Mutants of an antibody Fv against a phage tail assembly chaperone

A helical leucine near the N terminus of the target, a phage tail assembly chaperone from an unclassified Pleomorphomonas, lay against both chains of the starting antibody Fv. All structures and binding effects described here were computed, not measured.

Target: MSPGLHLYFDAFADLDKDRPIGLGGIGAIPFTSIDAYARRLGIDAPDDFRMFMQLIQHMDAVLIDDFRRRRPPEK

Starting Fv: VH: QVQLVQSGAEVKKPGASVKVSCRASGYTSGLVFYHWVRQAPGQGLEWMGWSLPGSDITNYTQKFQGRVTLTTDTSINTAYMELSRLRPDDTAVYYCARTVLGREGSDYFDPWGQGTLVTVSS VL: QSVLTQPPSASGSPGQSVTISCTGTSNDSGLIDSVSWYQHHPGKAPKLMIYEVSKRASGVPDRFSGSKSGNTASLTVSGLQAEDEADYYCNSVSRFLPWVFGGGTKLTVL

This is the structural model for those sequences.
């Protein structure tokens, strides 16, 4: 099954709120958060979950990379 | 706006492989997915799969698992579809098409490439 | 068996209206969540006409309209013109449907 792509964007927007943040910047969305969200959507088959996780983690990597490029160096 | 320009027509023998390119021009904000859709003579449109530039993430219909490889080269804004072990019934026009994730609906194709005719015959 | 069923043909005279249906074959009306319609003239790329059920793509005249009732989506072409003669495909993507096109409808302008 191949769900619509909008599903992944909506999931990422929700999961963006569930990440560690500290002095060193923002951390990645935890695997446990991704797993819990997928369970709520009924994404149970291993290949379907792998697709979901990979898409979320890709969007997350892009966001973190963009955040680090914009952040000025500390003195 | 964005245009998708595909490589030229190909003639192949059964058992060979073909690699079709799709180059994007113009600016797009958002996360872009490239889709491949084919139309055999006298048939309707058939979705084959998508790829996500800047990643190894792809999705194919089961029909094409093991025979299709979707790749991208972000340095030249180009997506590729390679179909191996060609059969005569793979003769079709192959289209690339785009979706943009997270803006104004992400589950429709716009724009489409002009199509690439692939003919498989002995 | 196509998941999305369209009539193979439709026709109308210039100035008339024609409606093309696109029906899911599953038993739940919610399986067609987002529908798009494509016009395909032979030898050209398909062109997006309607997205998200009823929204017109840029440059598409307002005589093209889309709607949905239950698991049936409809494309209505009013004020038919000769250039509307083409193949029309619906596409739906939902959580549970694969990326799939309807079988296509050949629209003839008499």

Numbering is sequential along each chain. Fv residues are marked heavy or light, and unmarked residues are the target's. That leucine, L5, was surrounded by heavy F33, W50 and L101 and light W99, while heavy CDR-H2 lay along M51, Q54, L55 and H58. Each mutant was compared with the parent, the best design up to that point.

Heavy L101R with light L97Y rendered the Fv far less sticky toward the target in the prediction. Heavy L101 had rested on L5 and F9, and light L97 had grazed S2. The mutant could not be placed reliably, perhaps because arginine brought a charge onto a hydrophobic patch.

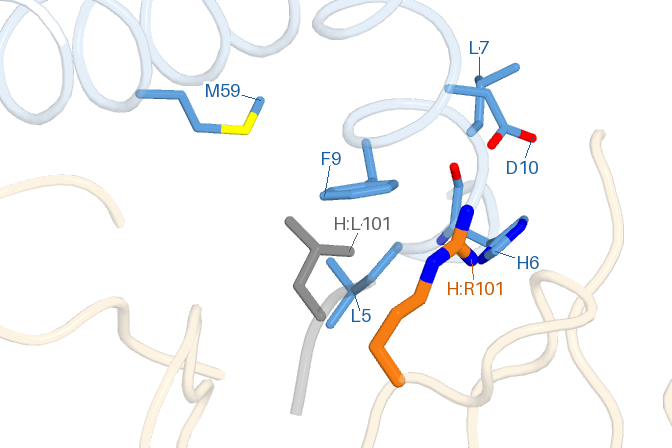
Heavy L101R near L5 and F9, laid onto the parent's pose, with the old side chain gray, the new one orange and target residues blue. Each close-up shows one of several predicted models, with close polar atoms joined by dashes; a bond that most other predictions lack is treated as absent in the text.

When heavy F33L and W50F were introduced, the target was predicted to find the Fv a much looser partner. Both original rings had covered L5 and L55, and no dependable pose emerged for the mutant. Shrinking both probably left these leucines poorly enclosed.

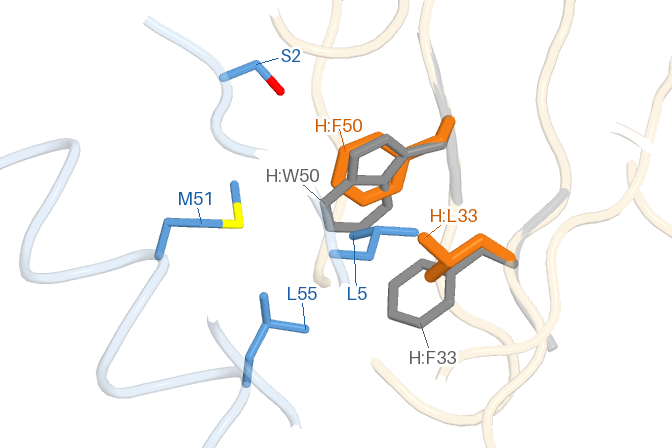
Heavy F33L and W50F near L5 and L55, laid onto the parent's pose.

Carrying heavy L31F and light S34D, the modelled complex appeared more stable, and this mutant became the parent. Heavy L31 had contacted M59, whereas phenylalanine also reached V62. Light 34 made no lasting contact in either form, so broader nonpolar packing by the ring was the likelier cause, though it was not tested alone.

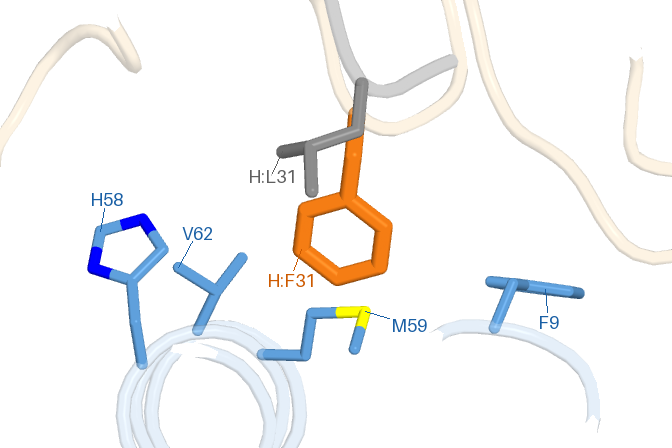
Heavy L31F with F9, H58, M59 and V62.

The heavy G54I, light G30T form was predicted to grip the target far less tightly. Heavy G54 had only brushed H58. Isoleucine pressed against it, but heavy S55 lost its own contact there, and light 30 stayed clear of the target. A branched side chain may have distorted a turn suited to glycine.

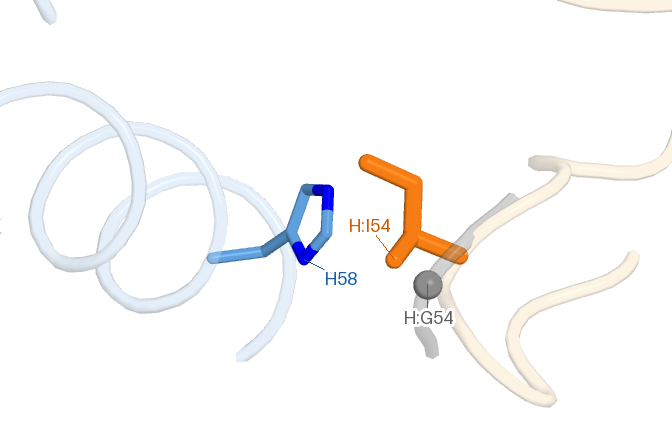
Heavy G54I beside H58.

Heavy G102S with light R95K left the predicted stickiness about the same. Heavy 102 grazed F9 before, and H6 as well afterward. Light 95, only loosely associated with the target's N terminus in this parent, remained so and kept its positive charge.

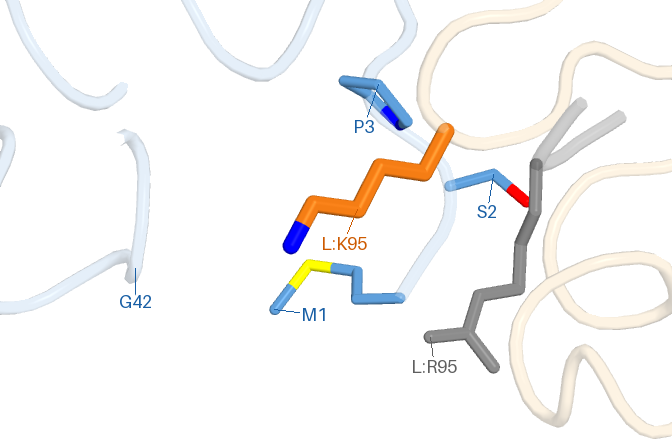
Light R95K near M1, S2 and P3.

With heavy G102T and light D34T built in, the Fv was an essentially unchanged partner by prediction. Heavy 102 still skimmed F9 and light 34 stayed out of contact, although heavy T99 newly met L5. Small polar side chains seemed tolerable at these peripheral positions.

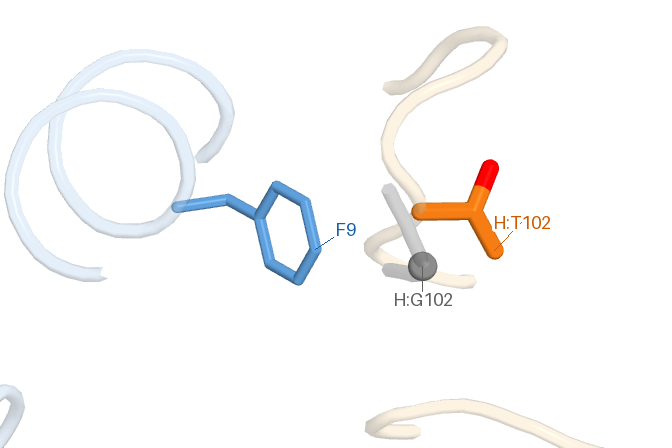
Heavy G102T beside F9.

Bearing heavy G102S and light L31R and S94T, the computed complex appeared about as stable as the parent's. Heavy 102 remained at the edge of F9, light 31 had no sustained contact, and light 94 extended its faint touch from P3 to G4.

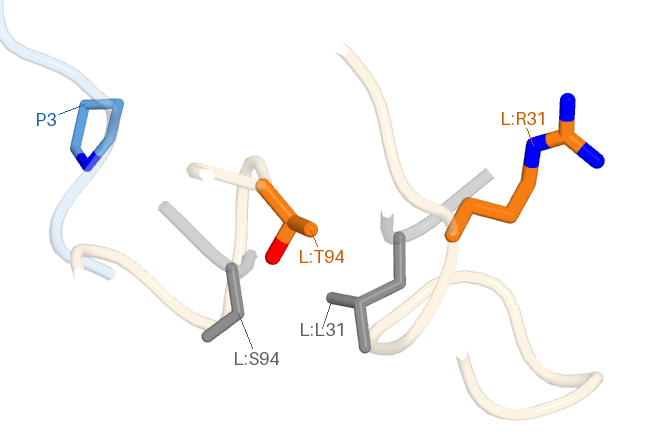
Light S94T and L31R, with P3.

The heavy S55R, R103W form had a much weaker predicted grip. Heavy 55 still lay on H58 and heavy 103 on F9, and heavy F31 even gained F12. The contacts did not explain the loss, though both substitutions altered charge and added bulk.

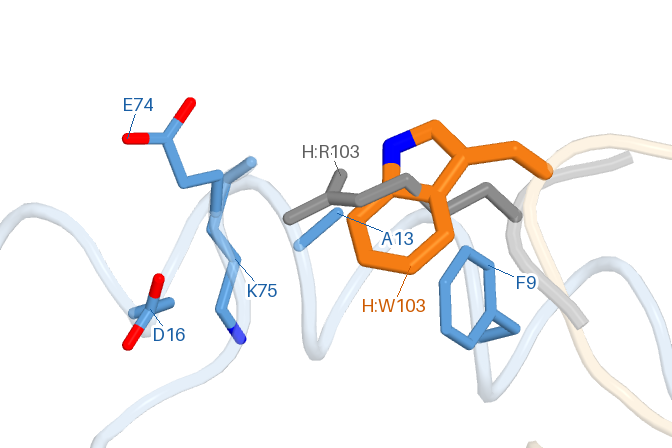
Heavy R103W with F9, A13 and D16.

Heavy G54S, S55N and L101Y made the modelled Fv far less sticky. Heavy 54 still grazed H58, but asparagine at heavy 55 lost that contact. Tyrosine at heavy 101 kept L5 and F9 and added H6. Each position had now changed in two strongly disfavored mutants, suggesting tight constraints without singling out one mutation.

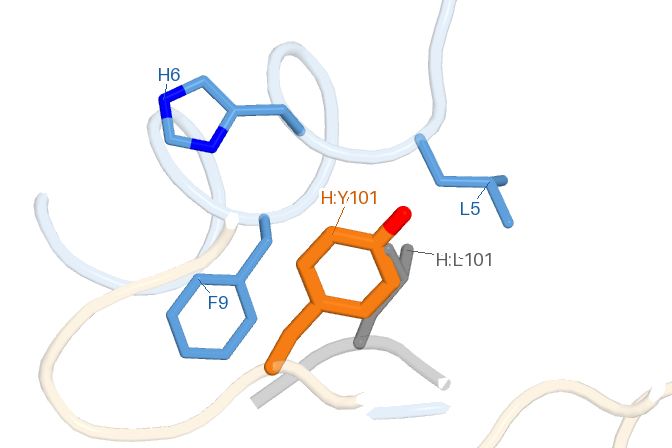
Heavy L101Y with L5, H6 and F9.

Given heavy F31I and light D34T and R95K, the Fv became a looser partner in the prediction. Isoleucine kept M59 but fell short of V62, while light 34 stayed out of contact and light 95 still skimmed the N terminus. Both light mutations had appeared in neutral mutants, which pointed to the missing ring.

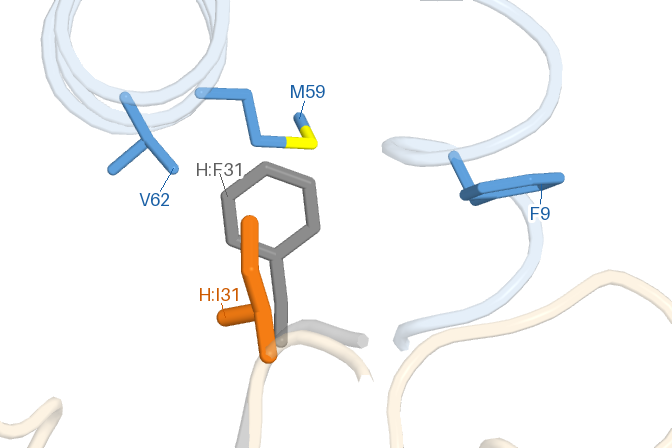
Heavy F31I with F9, M59 and V62.

Carrying heavy I57F and light G30D, the predicted complex appeared far less stable. Heavy I57 had fitted against M51, Q54 and L55, and phenylalanine traded M51 for H58. Light R95 gained a hydrogen bond to the L41 backbone and light F96 met I43, to no net benefit. The ring may have fitted the helix poorly, but light G30, though away from the target, had also been replaced in an earlier large loss.

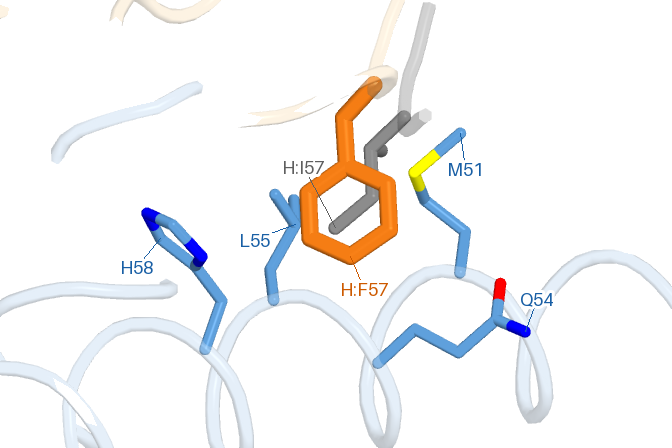
Heavy I57F with M51, Q54, L55 and H58.

The heavy P53E, G102S form was predicted to grip more tightly and became the parent. Before and after, heavy 53 only brushed H58 and heavy 102 only brushed F9, so contacts offered no explanation. Heavy G102S had featured in two neutral mutants, hinting that the glutamate mattered, perhaps by relaxing CDR-H2 or through polar attraction to H58.

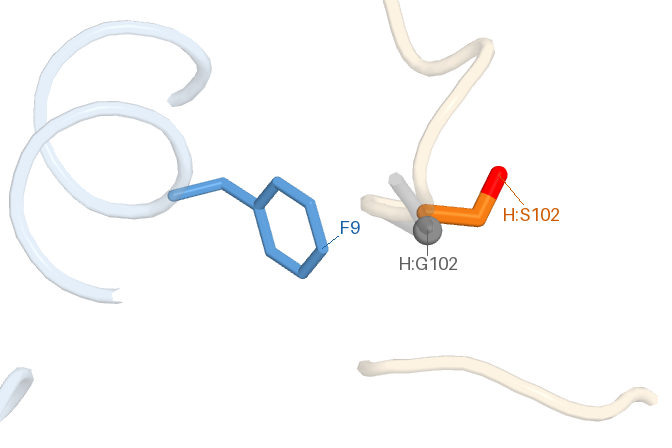
Heavy G102S beside F9.

Light L31R, S94T and R95K together rendered the Fv stickier in the prediction, and all three were carried forward. Light R95 had rested on P3, whereas K95 hydrogen-bonded to the L41 backbone and, through its own backbone, to Y8. Light T94 grazed G4 as well as P3, and light R31 made no lasting contact. Elsewhere, light D34 gained P3, light L97 gained G4 and heavy L101 gained M59. Heavy F31 left F9, heavy W50 left L5, and heavy D107 lost its bond to H6. All three mutations had appeared in neutral mutants, so the benefit seemed to depend on their combination or on the new parent.

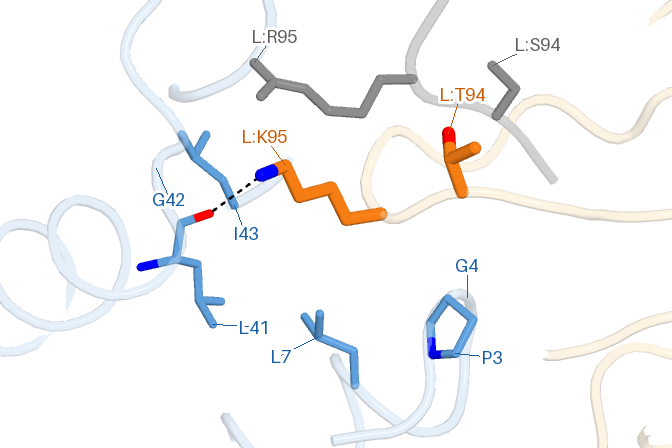
Light R95K and S94T with P3, G4, L41 and G42, the parent laid onto the new pose.

With heavy S102G and light F96M and L97P introduced, the target was expected to find the Fv a looser partner. Light F96 had lain on I43 and D48, but methionine merely grazed D48. Light L97 had contacted G4, L5, Y8 and M51, and proline held none of them. The bond from light K95 to Y8 also disappeared, while heavy 102 stayed peripheral. Lost nonpolar packing by CDR-L3 was the likely cause.

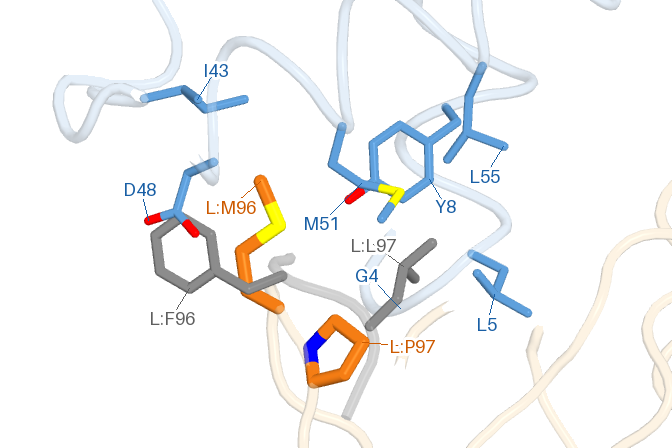
Light F96M and L97P with L5, Y8, I43, D48 and M51.

Bearing heavy D56P and F109L, the modelled complex appeared less stable. Neither position engaged the target before or after. Heavy W50 and T99 met L5 and heavy D107 regained H6, but the contacts of heavy L101 with M59, light D34 with P3 and light K95 with Y8 were lost. The effect was presumably indirect, possibly through proline constraining CDR-H2.

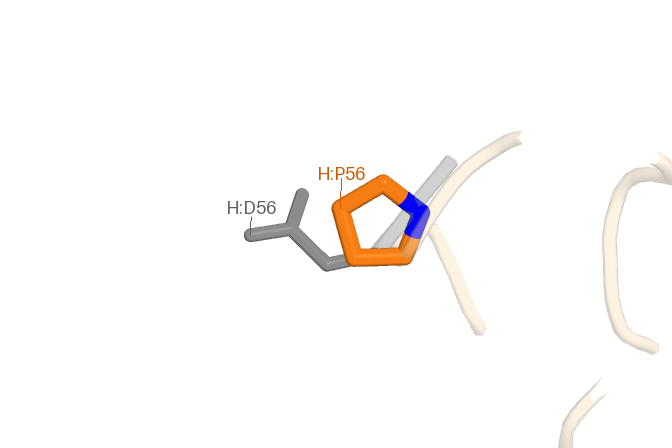
Heavy D56P, with no target residue close enough to be drawn.

The form with heavy T99S and F109L and light P98E was predicted to grip about as tightly as the parent. Heavy 99 still skimmed L5, and the other two positions stayed out of contact. Heavy D107 no longer packed against L5, nor light D34 against P3, at little apparent cost. Heavy F109L was thus tolerated in this company.

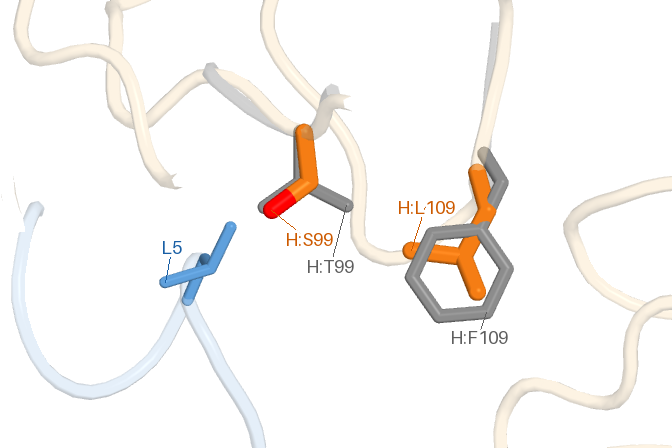
Heavy T99S and F109L, with L5.

Heavy R103P with light D34T lowered the predicted stickiness. Heavy 103 remained on F9 and light 34 on P3, but light L97 lost M51. Proline may have constrained CDR-H3. However, light D34T had been tolerated only when that position was off the target, so either mutation could have contributed.

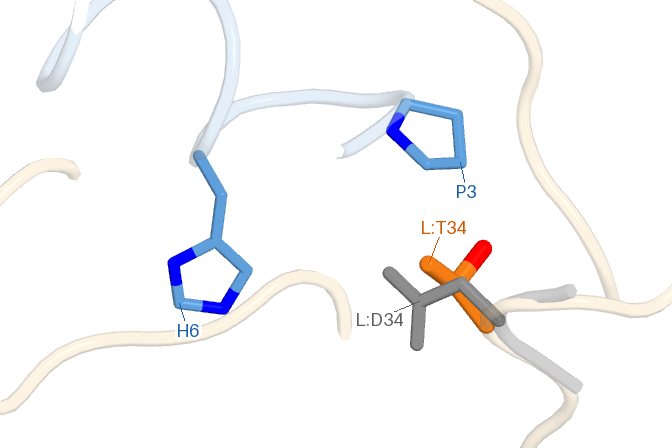
Light D34T near P3 and H6.

Once heavy V32T and F109L were built in, the Fv was a looser predicted partner. Neither position held the target in either form, yet the pose shifted, with the same contacts gained and lost as in the heavy D56P mutant. A polar group between heavy F31 and F33 may have unsettled CDR-H1, although a contribution from heavy F109L could not be excluded.

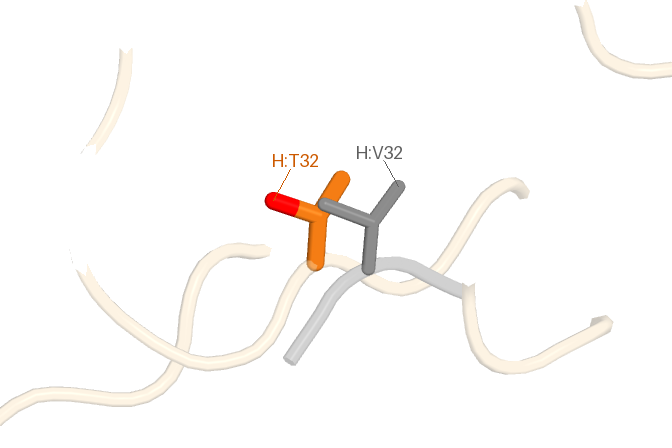
Heavy V32T, with no target residue near enough to be shown.

The best design overall carried heavy L31F, P53E and G102S and light L31R, S34D, S94T and R95K. It was predicted to bind far better than the starting Fv, with a confidently modelled interface.

Final Fv: VH: QVQLVQSGAEVKKPGASVKVSCRASGYTSGFVFYHWVRQAPGQGLEWMGWSLEGSDITNYTQKFQGRVTLTTDTSINTAYMELSRLRPDDTAVYYCARTVLSREGSDYFDPWGQGTLVTVSS VL: QSVLTQPPSASGSPGQSVTISCTGTSNDSGRIDDVSWYQHHPGKAPKLMIYEVSKRASGVPDRFSGSKSGNTASLTVSGLQAEDEADYYCNSVTKFLPWVFGGGTKLTVL

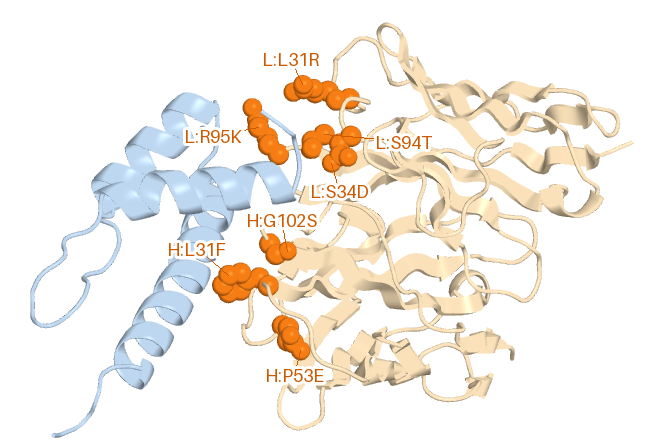
The final complex, with the target pale blue, the Fv pale orange and side chains that differ from the start as orange spheres.

Taken together, the predictions favored nonpolar side chains closely fitted to the target's helices. These were aromatics at heavy 33 and 50 around L5, M51 and L55, phenylalanine at heavy 31 reaching M59 and V62, leucine at heavy 101 on L5 and F9, and isoleucine at heavy 57 against Q54, L55 and H58. In the light chain, they favored F96 on I43 and D48, L97 near Y8 and M51, and W99 on L5. Polar anchoring came from light K95 at L41 and Y8, heavy D107 at the L5 backbone and the heavy G105 backbone at H6.

The predictions disfavored mutants that shrank the aromatics, put charge or a larger ring at heavy 101, enlarged heavy G54, S55 or I57 near H58, replaced light G30, or introduced proline into the binding loops. Because mutations were always tested in groups, these preferences remained inferences, and additional contacts did not by themselves signal tighter predicted binding.